# Nanobody mutations at the surface of ClpS

The target is the bacterial ATP-dependent Clp protease adapter protein ClpS: MVAKGSDFETEIKEEIIVAEPRRFKVILLNDDYSTMDFVVEVLMVIFNKNFDEALGVMLKVHNEGRGVCGIYPYDVAETKVSQVKKKAEESGFPLRAILEEC

The starting nanobody, numbered sequentially along its chain: EVQLLESGGGEVQPGGSLRLSCAASGFTISTYTMSWYRQAPGKQREWVSTIFTSGTTFYAESVKGRFTISRDNAKNTLYLQMSSLRAEDTAVYYCAKLKRARAFPSQPEGYFYWGQGTLVTVKP

The predicted pose of the binder on its target:
Amino acid sequence: MVAKGSDFETEIKEEIIVAEPRRFKVILLNDDYSTMDFVVEVLMVIFNKNFDEALGVMLKVHNEGRGVCGIYPYDVAETKVSQVKKKAEESGFPLRAILEEC
Amino acid sequence: EVQLLESGGGEVQPGGSLRLSCAASGFTISTYTMSWYRQAPGKQREWVSTIFTSGTTFYAESVKGRFTISRDNAKNTLYLQMSSLRAEDTAVYYCAKLKRARAFPSQPEGYFYWGQGTLVTVKP
């Protein structure tokens, strides 16, 4: 007796839909001590900005108190925040970044 | 008084090399972020390369691997070594010193002290 090849899934199991990663802004915060040169260097080293882009973001940080450096999945965004903290500490500046979900 | 004097421009064949110099006076070059920009006829000024006080260097994608920014602190001089030159590299090249002032002009050109430029012509 040959077992019939039947639809063993008489009820379609709910597939786990892989959601697109949640996206986070990395935002640089103004302070009174970090130099313009250092902020621009951070933007180029950590966030891969070209020089003109880095100047533009630095200006927003200076004039508006904050500037968006990039948008990333959570793990990458958290890594970027940590890299800013480490580089600022190594250079003696209080520069900080935060995360903000999109 | 801040002065930036570019030299070393000229005519060159495609694939050729030139070294641009920017002699600085009135400040110590190693303590400022220094850049090269260029402007082709009828086009907007374009960033080429930057060297930070740390010595870290960056390049526009269009020149990466062909151009090298450097400085000689004893001579207070910024350099741009250009190789594998192409027709699209034809431009006036400007040395630029990034200002430290906290009050920034509304125009990006106001962020720098500029040299007068040196012309590089790459023959087609």
């Amino acid at each position: 007796m040959v077992a019939k090849g039947s639809d063993f899934e008489t009820e379609i199991k709910e597939e786990i839909i892989v959601a697109e990663p949640r996206r986070f802004k990395v935002i640089l915060l103004n302070d009174d001590y970090s130099t313009m040169d250092f902020v621009v260097e951070v933007l180029m080293v950590i966030f891969n900005k070209n020089f003109d882009e880095a100047l533009g973001v630095m200006l927003k940080v200076h004039n508006e108190g904050r500037g968006v450096c990039g948008i990333y999945p959570y793990d990458v965004a958290e890594t970027k925040v940590s890299q800013v903290k480490k580089k600022a500490e190594e250079s003696g500046f209080p520069l900080r970044a935060i995360l903000e979900e999109c | 008084e801040v002065q930036l004097l570019e030299s070393g421009g000229g005519e060159v064949q495609p694939g050729g090399s030139l070294r641009l110099s920017c002699a600085a006076s009135g400040f110590t070059i190693s303590t400022y972020t220094m850049s090269w920009y260029r402007q082709a006829p009828g086009k907007q000024r374009e960033w080429v390369s930057t060297i930070f006080t740390s010595g870290t260097t960056f390049y526009a994608e269009s020149v990466k691997g062909r151009f090298t920014i450097s400085r000689d602190n004893a001579k207070n001089t910024l350099y741009l070594q250009m190789s594998s030159l192409r027709a699209e590299d034809t431009a006036v090249y400007y040395c630029a010193k990034l200002k430290r002032a906290r009050a920034f002009p509304s125009q990006p050109e106001g962020y720098f002290y500029w040299g007068q430029g040196t012309l590089v012509t790459v023959k087609p």

Every structure and binding outcome here comes from computation rather than measurement.

## 1. F112L

F112L, in the nanobody's CDR3, is predicted to improve binding and becomes the running best. Leucine lies against target Phe51 and Leu55, just as phenylalanine did. Elsewhere, binder Thr33 gains a backbone hydrogen bond to target Asp37, and binder Ser35 meets target Phe51. The smaller hydrophobic side chain may let the two surfaces settle closer together.

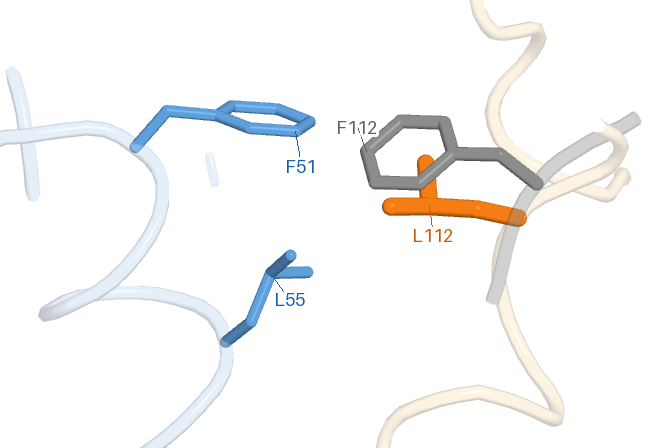
F112L beside target Phe51 and Leu55, with the old side chain gray, the new one orange and target residues blue. These views use one predicted model apiece and draw its polar contacts as dashes; the description keeps to bonds found in a majority of the models.

## 2. S106R

Predicted affinity is essentially unchanged by S106R in CDR3, so serine stays. It only grazes target His62, and arginine finds no lasting partner, which suggests a peripheral position.

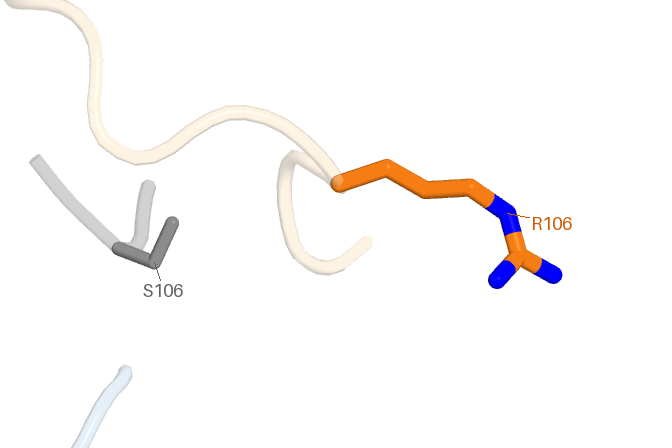
S106R, with the old binder overlaid on the new pose and no target residue near enough to draw.

## 3. T50E

The CDR2 mutation T50E is predicted to be severely damaging and is dropped. Both side chains touch target Phe51, but binder Ser35 loses its contact with that residue. The likely cost is burying a carboxylate beside an aromatic ring that cannot compensate for the lost water.

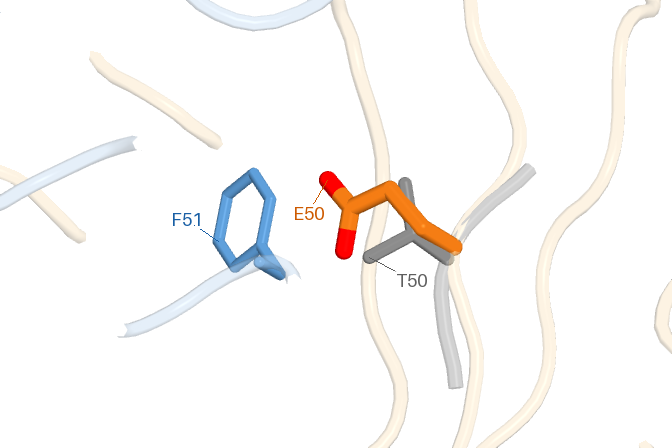
T50E next to target Phe51.

## 4. T33N

T33N, in CDR1, brings a large predicted loss. In the running best, Thr33 hydrogen-bonds to target Asp37 through both backbone and side chain. The variant cannot be placed reliably on ClpS, so its contacts are unknown, but polarity alone seems insufficient to replace threonine.

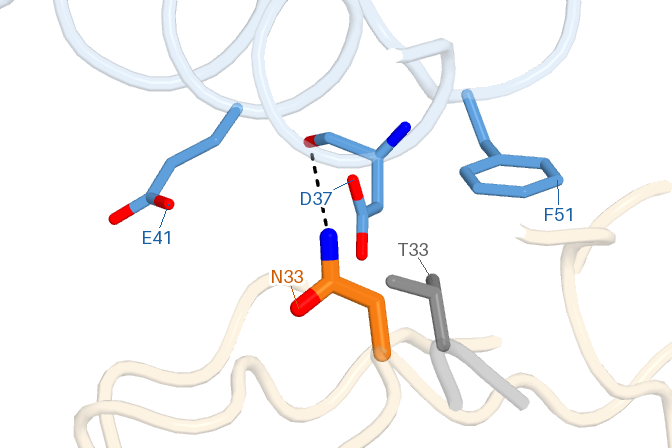
T33N with target Asp37, Glu41 and Phe51.

## 5. L98D

Predicted affinity decreases sharply with L98D in CDR3. Leucine rests against target Met36, Asp37 and Val40, whereas aspartate only skims Asp37. Binder Thr56 gains a hydrogen bond to target Glu41, but the Thr33 and Ser35 contacts that came with F112L disappear. The mutation probably gives up nonpolar packing while bringing two negative charges together, and leucine stays.

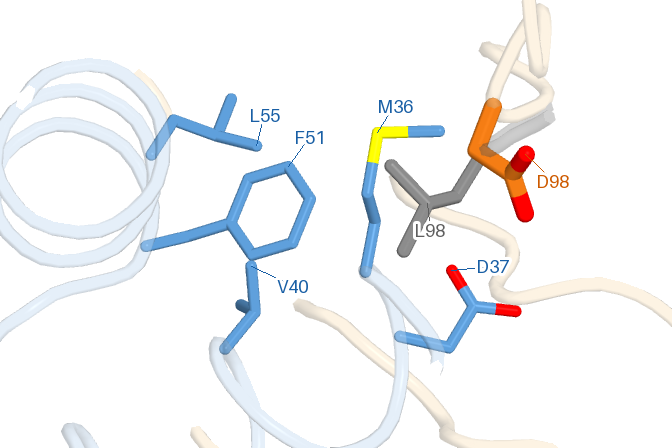
L98D among target Met36, Asp37, Val40, Phe51 and Leu55.

## 6. T33R

Back in CDR1, T33R is predicted to destabilize the complex greatly. Arginine could in principle form a salt bridge with target Asp37, yet no trustworthy binding mode emerges. Its long side chain presumably cannot reproduce threonine's close hydrogen bonding to that carboxylate.

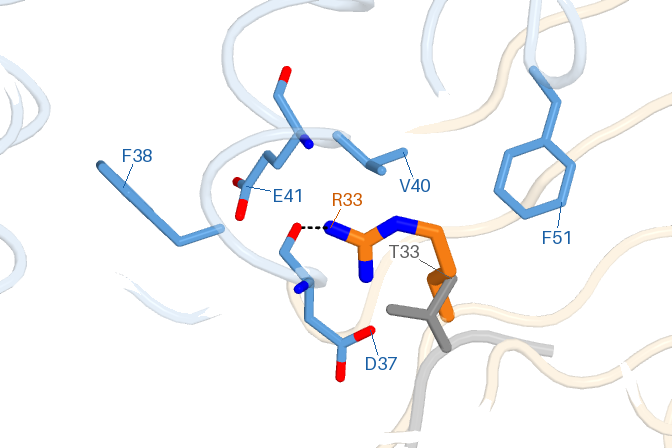
T33R with target Asp37, Phe38, Val40, Glu41 and Phe51.

## 7. T33Y

The T33Y variant is predicted to bind far worse. Tyrosine loses the hydrogen bonds to target Asp37 and makes no persistent contact in return, while binder Ser35 parts from target Phe51. With an amide, a cation and an aromatic ring all disfavored, this site appears to need threonine's compact shape and hydroxyl.

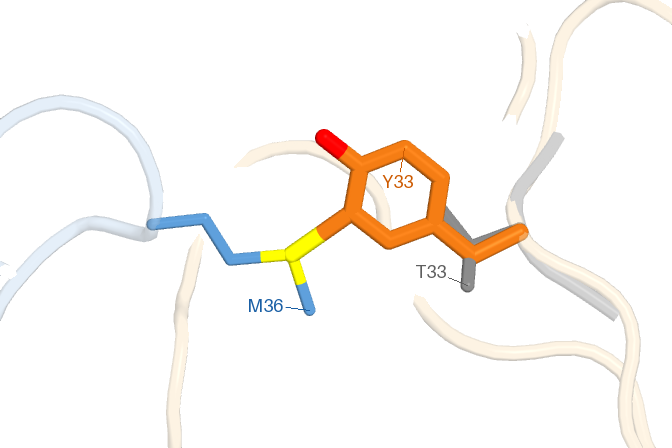
T33Y near target Met36, with the old binder superimposed on the new pose.

## 8. S54N

S54N, in CDR2, is predicted to be tolerated but offers no advantage, so it is not kept. Serine and asparagine each hydrogen-bond to target Glu41, and one small donor apparently serves as well as the other.

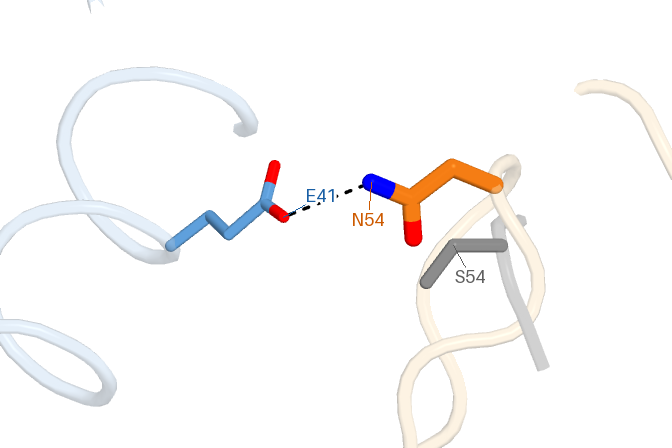
S54N beside target Glu41.

## 9. A103F

The CDR3 mutation A103F leaves predicted binding about level, and the running best stands. Alanine makes a backbone-to-backbone hydrogen bond with target Ser34 and touches target Met36 and Val39, whereas phenylalanine holds no consistent contact. The contacts do not explain why this costs so little.

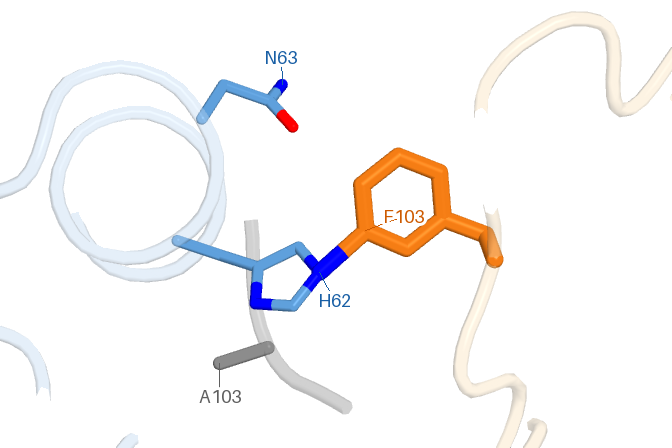
A103F near target His62 and Asn63, with the old binder overlaid on the new pose.

## 10. F52Y

A large predicted loss follows F52Y in CDR2, and phenylalanine stays. Its ring sits against target Val40, Glu41 and Met44, while the variant's placement is too uncertain to interpret. There may be too little room for the added hydroxyl.

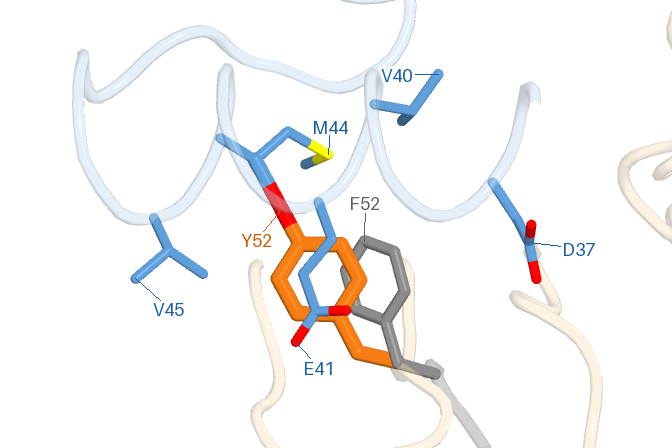
F52Y with target Asp37, Val40, Glu41, Met44 and Val45.

## 11. L112Y

L112Y, in CDR3, is predicted to be highly damaging. Tyrosine still reaches target Phe51 and Leu55, but the nanobody moves. Binder Phe104 picks up target Leu59, while binder Thr33 loses its hydrogen bonds to target Asp37 and binder Ser35 leaves target Phe51. Leucine is thus favored over both phenylalanine and tyrosine, plausibly because bulk here disturbs the seating of CDR1.

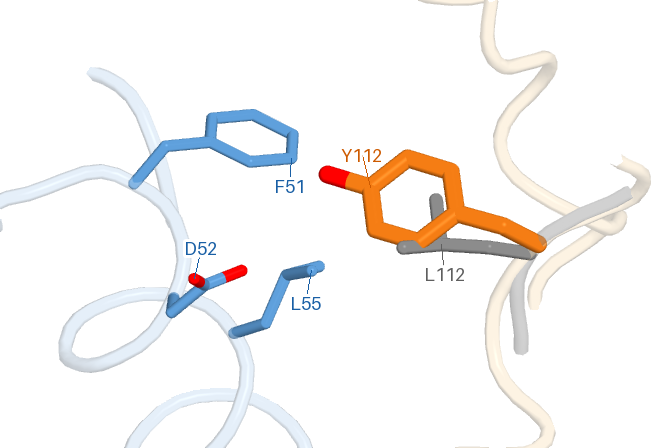
L112Y with target Phe51, Asp52 and Leu55, the old binder superimposed on the new pose.

## 12. F104R

Predicted affinity increases with F104R in CDR3, which joins F112L in the running best. Phenylalanine contacted target Leu28, Asn30, Val39, Met58, Val61 and His62. Arginine instead lies along target His62 and Asn63 and hydrogen-bonds to the His62 backbone. A directed polar interaction at this edge of the site may be worth more than the ring's broader contact.

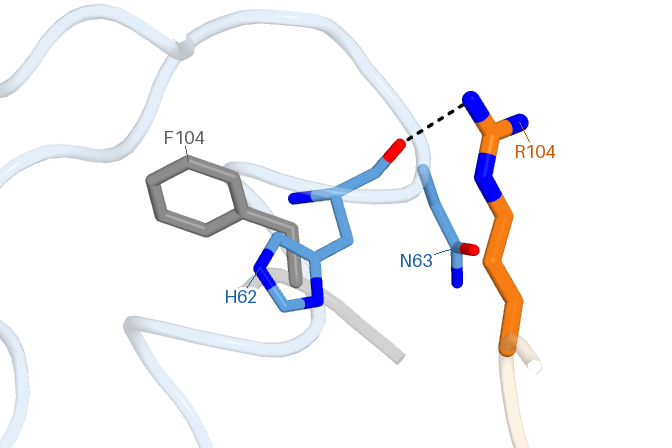
F104R beside target His62 and Asn63, with the old binder overlaid on the new pose.

## 13. F52Y

Repeated on the new running best, F52Y is again predicted to bind worse, though less drastically. Tyrosine keeps contact with target Glu41 but not with Val40 or Met44, and binder Ser54 loses its hydrogen bond to Glu41. This fits the idea that the longer side chain cannot sit where phenylalanine does.

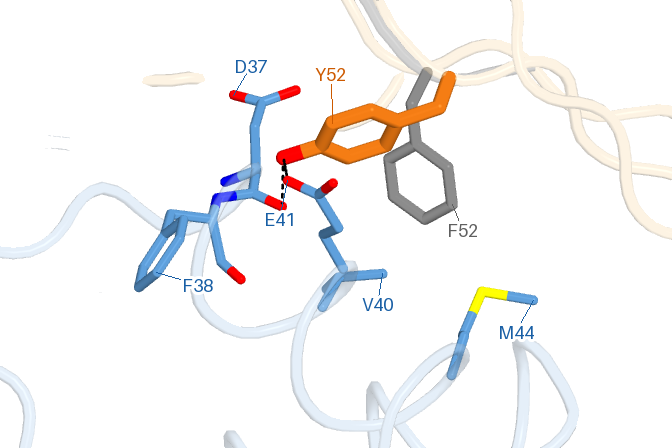
F52Y among target Asp37, Phe38, Val40, Glu41 and Met44.

## 14. Y111Q

Y111Q, in CDR3, is predicted to be roughly neutral and is not carried forward. Tyrosine covers target Met36, Leu55, Met58, Leu59 and His62, and hydrogen-bonds to the histidine. Glutamine retains only Leu59. A new hydrogen bond from binder Thr56 to target Glu41 may compensate in part, but the contacts do not fully account for the tolerance.

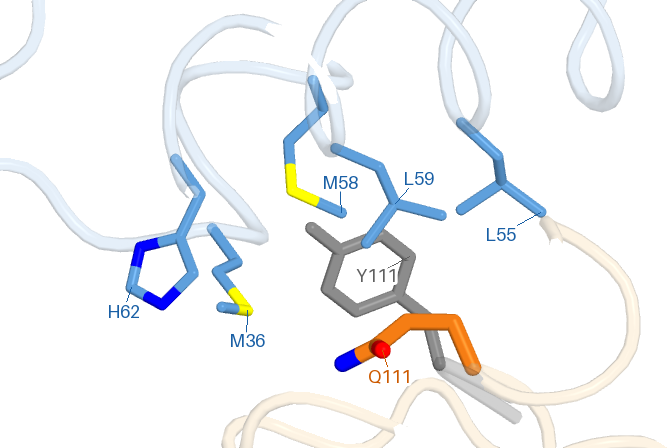
Y111Q with target Met36, Leu55, Met58, Leu59 and His62.

## 15. L98A

L98A, in CDR3, is predicted to destabilize the complex strongly, so leucine is retained. Alanine gives up leucine's contact with target Met36 and only brushes Asp37, and binder Thr33 loses its backbone hydrogen bond to that aspartate. Since alanine carries no charge, lost hydrophobic bulk is the likeliest cause shared with L98D.

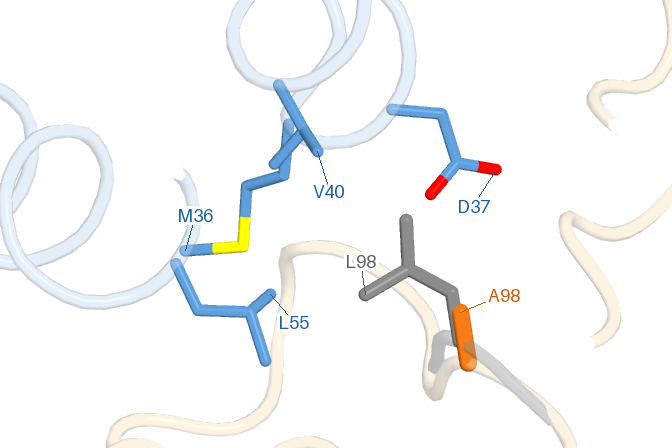
L98A with target Met36, Asp37, Val40 and Leu55.

## 16. F52N

F52N, in CDR2, gives a predicted gain and enters the running best. Phenylalanine's packing against target Val40, Glu41 and Met44 shrinks to a glancing contact with Glu41. Binder Ser54 loses its hydrogen bond to that glutamate, while binder Thr53 now meets target Asp37. Taken with the tyrosine results, this suggests that a smaller residue lets CDR2 settle differently, although the contacts alone would not forecast a gain.

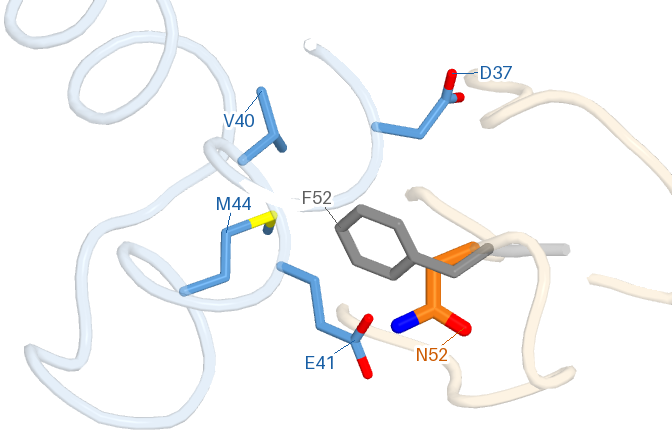
F52N with target Asp37, Val40, Glu41 and Met44.

## The final design

The best design overall carries F52N/F104R/F112L. It is predicted to bind far better than the starting nanobody, and its interface is modelled with confidence.

Its sequence: EVQLLESGGGEVQPGGSLRLSCAASGFTISTYTMSWYRQAPGKQREWVSTINTSGTTFYAESVKGRFTISRDNAKNTLYLQMSSLRAEDTAVYYCAKLKRARARPSQPEGYLYWGQGTLVTVKP

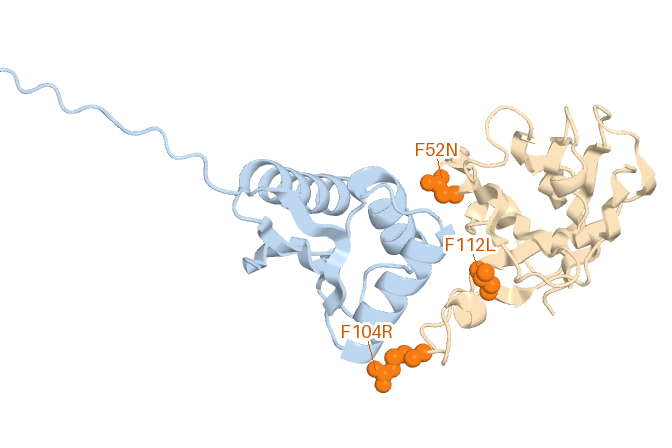
The final complex, with ClpS pale blue, the nanobody pale orange and the side chains of F52N/F104R/F112L as orange spheres.

## What ClpS wants from a binder

The predictions favor an interface built around target Asp37 and Phe51. Asp37 takes hydrogen bonds from binder Thr33, a salt bridge from Arg100 and packing from Thr53 and Leu98. Phe51 is surrounded by binder Thr33, Ser35, Thr50 and Leu112, together with framework Tyr37 and Trp47.

On the binder, the preferred side chains are threonine at 33, a small uncharged residue at 50, and leucine at 98 and 112. Asparagine is favored over an aromatic ring at 52, as is arginine at 104, where it reaches the backbone of target His62. Binder positions 54, 103, 106 and 111 each tolerate the one replacement tried, so extensive contact does not always mark an essential residue.

The changes to avoid, by these predictions, are replacing Thr33, shortening Leu98, placing an acid at 50 or 98, and introducing tyrosine at 52 or 112.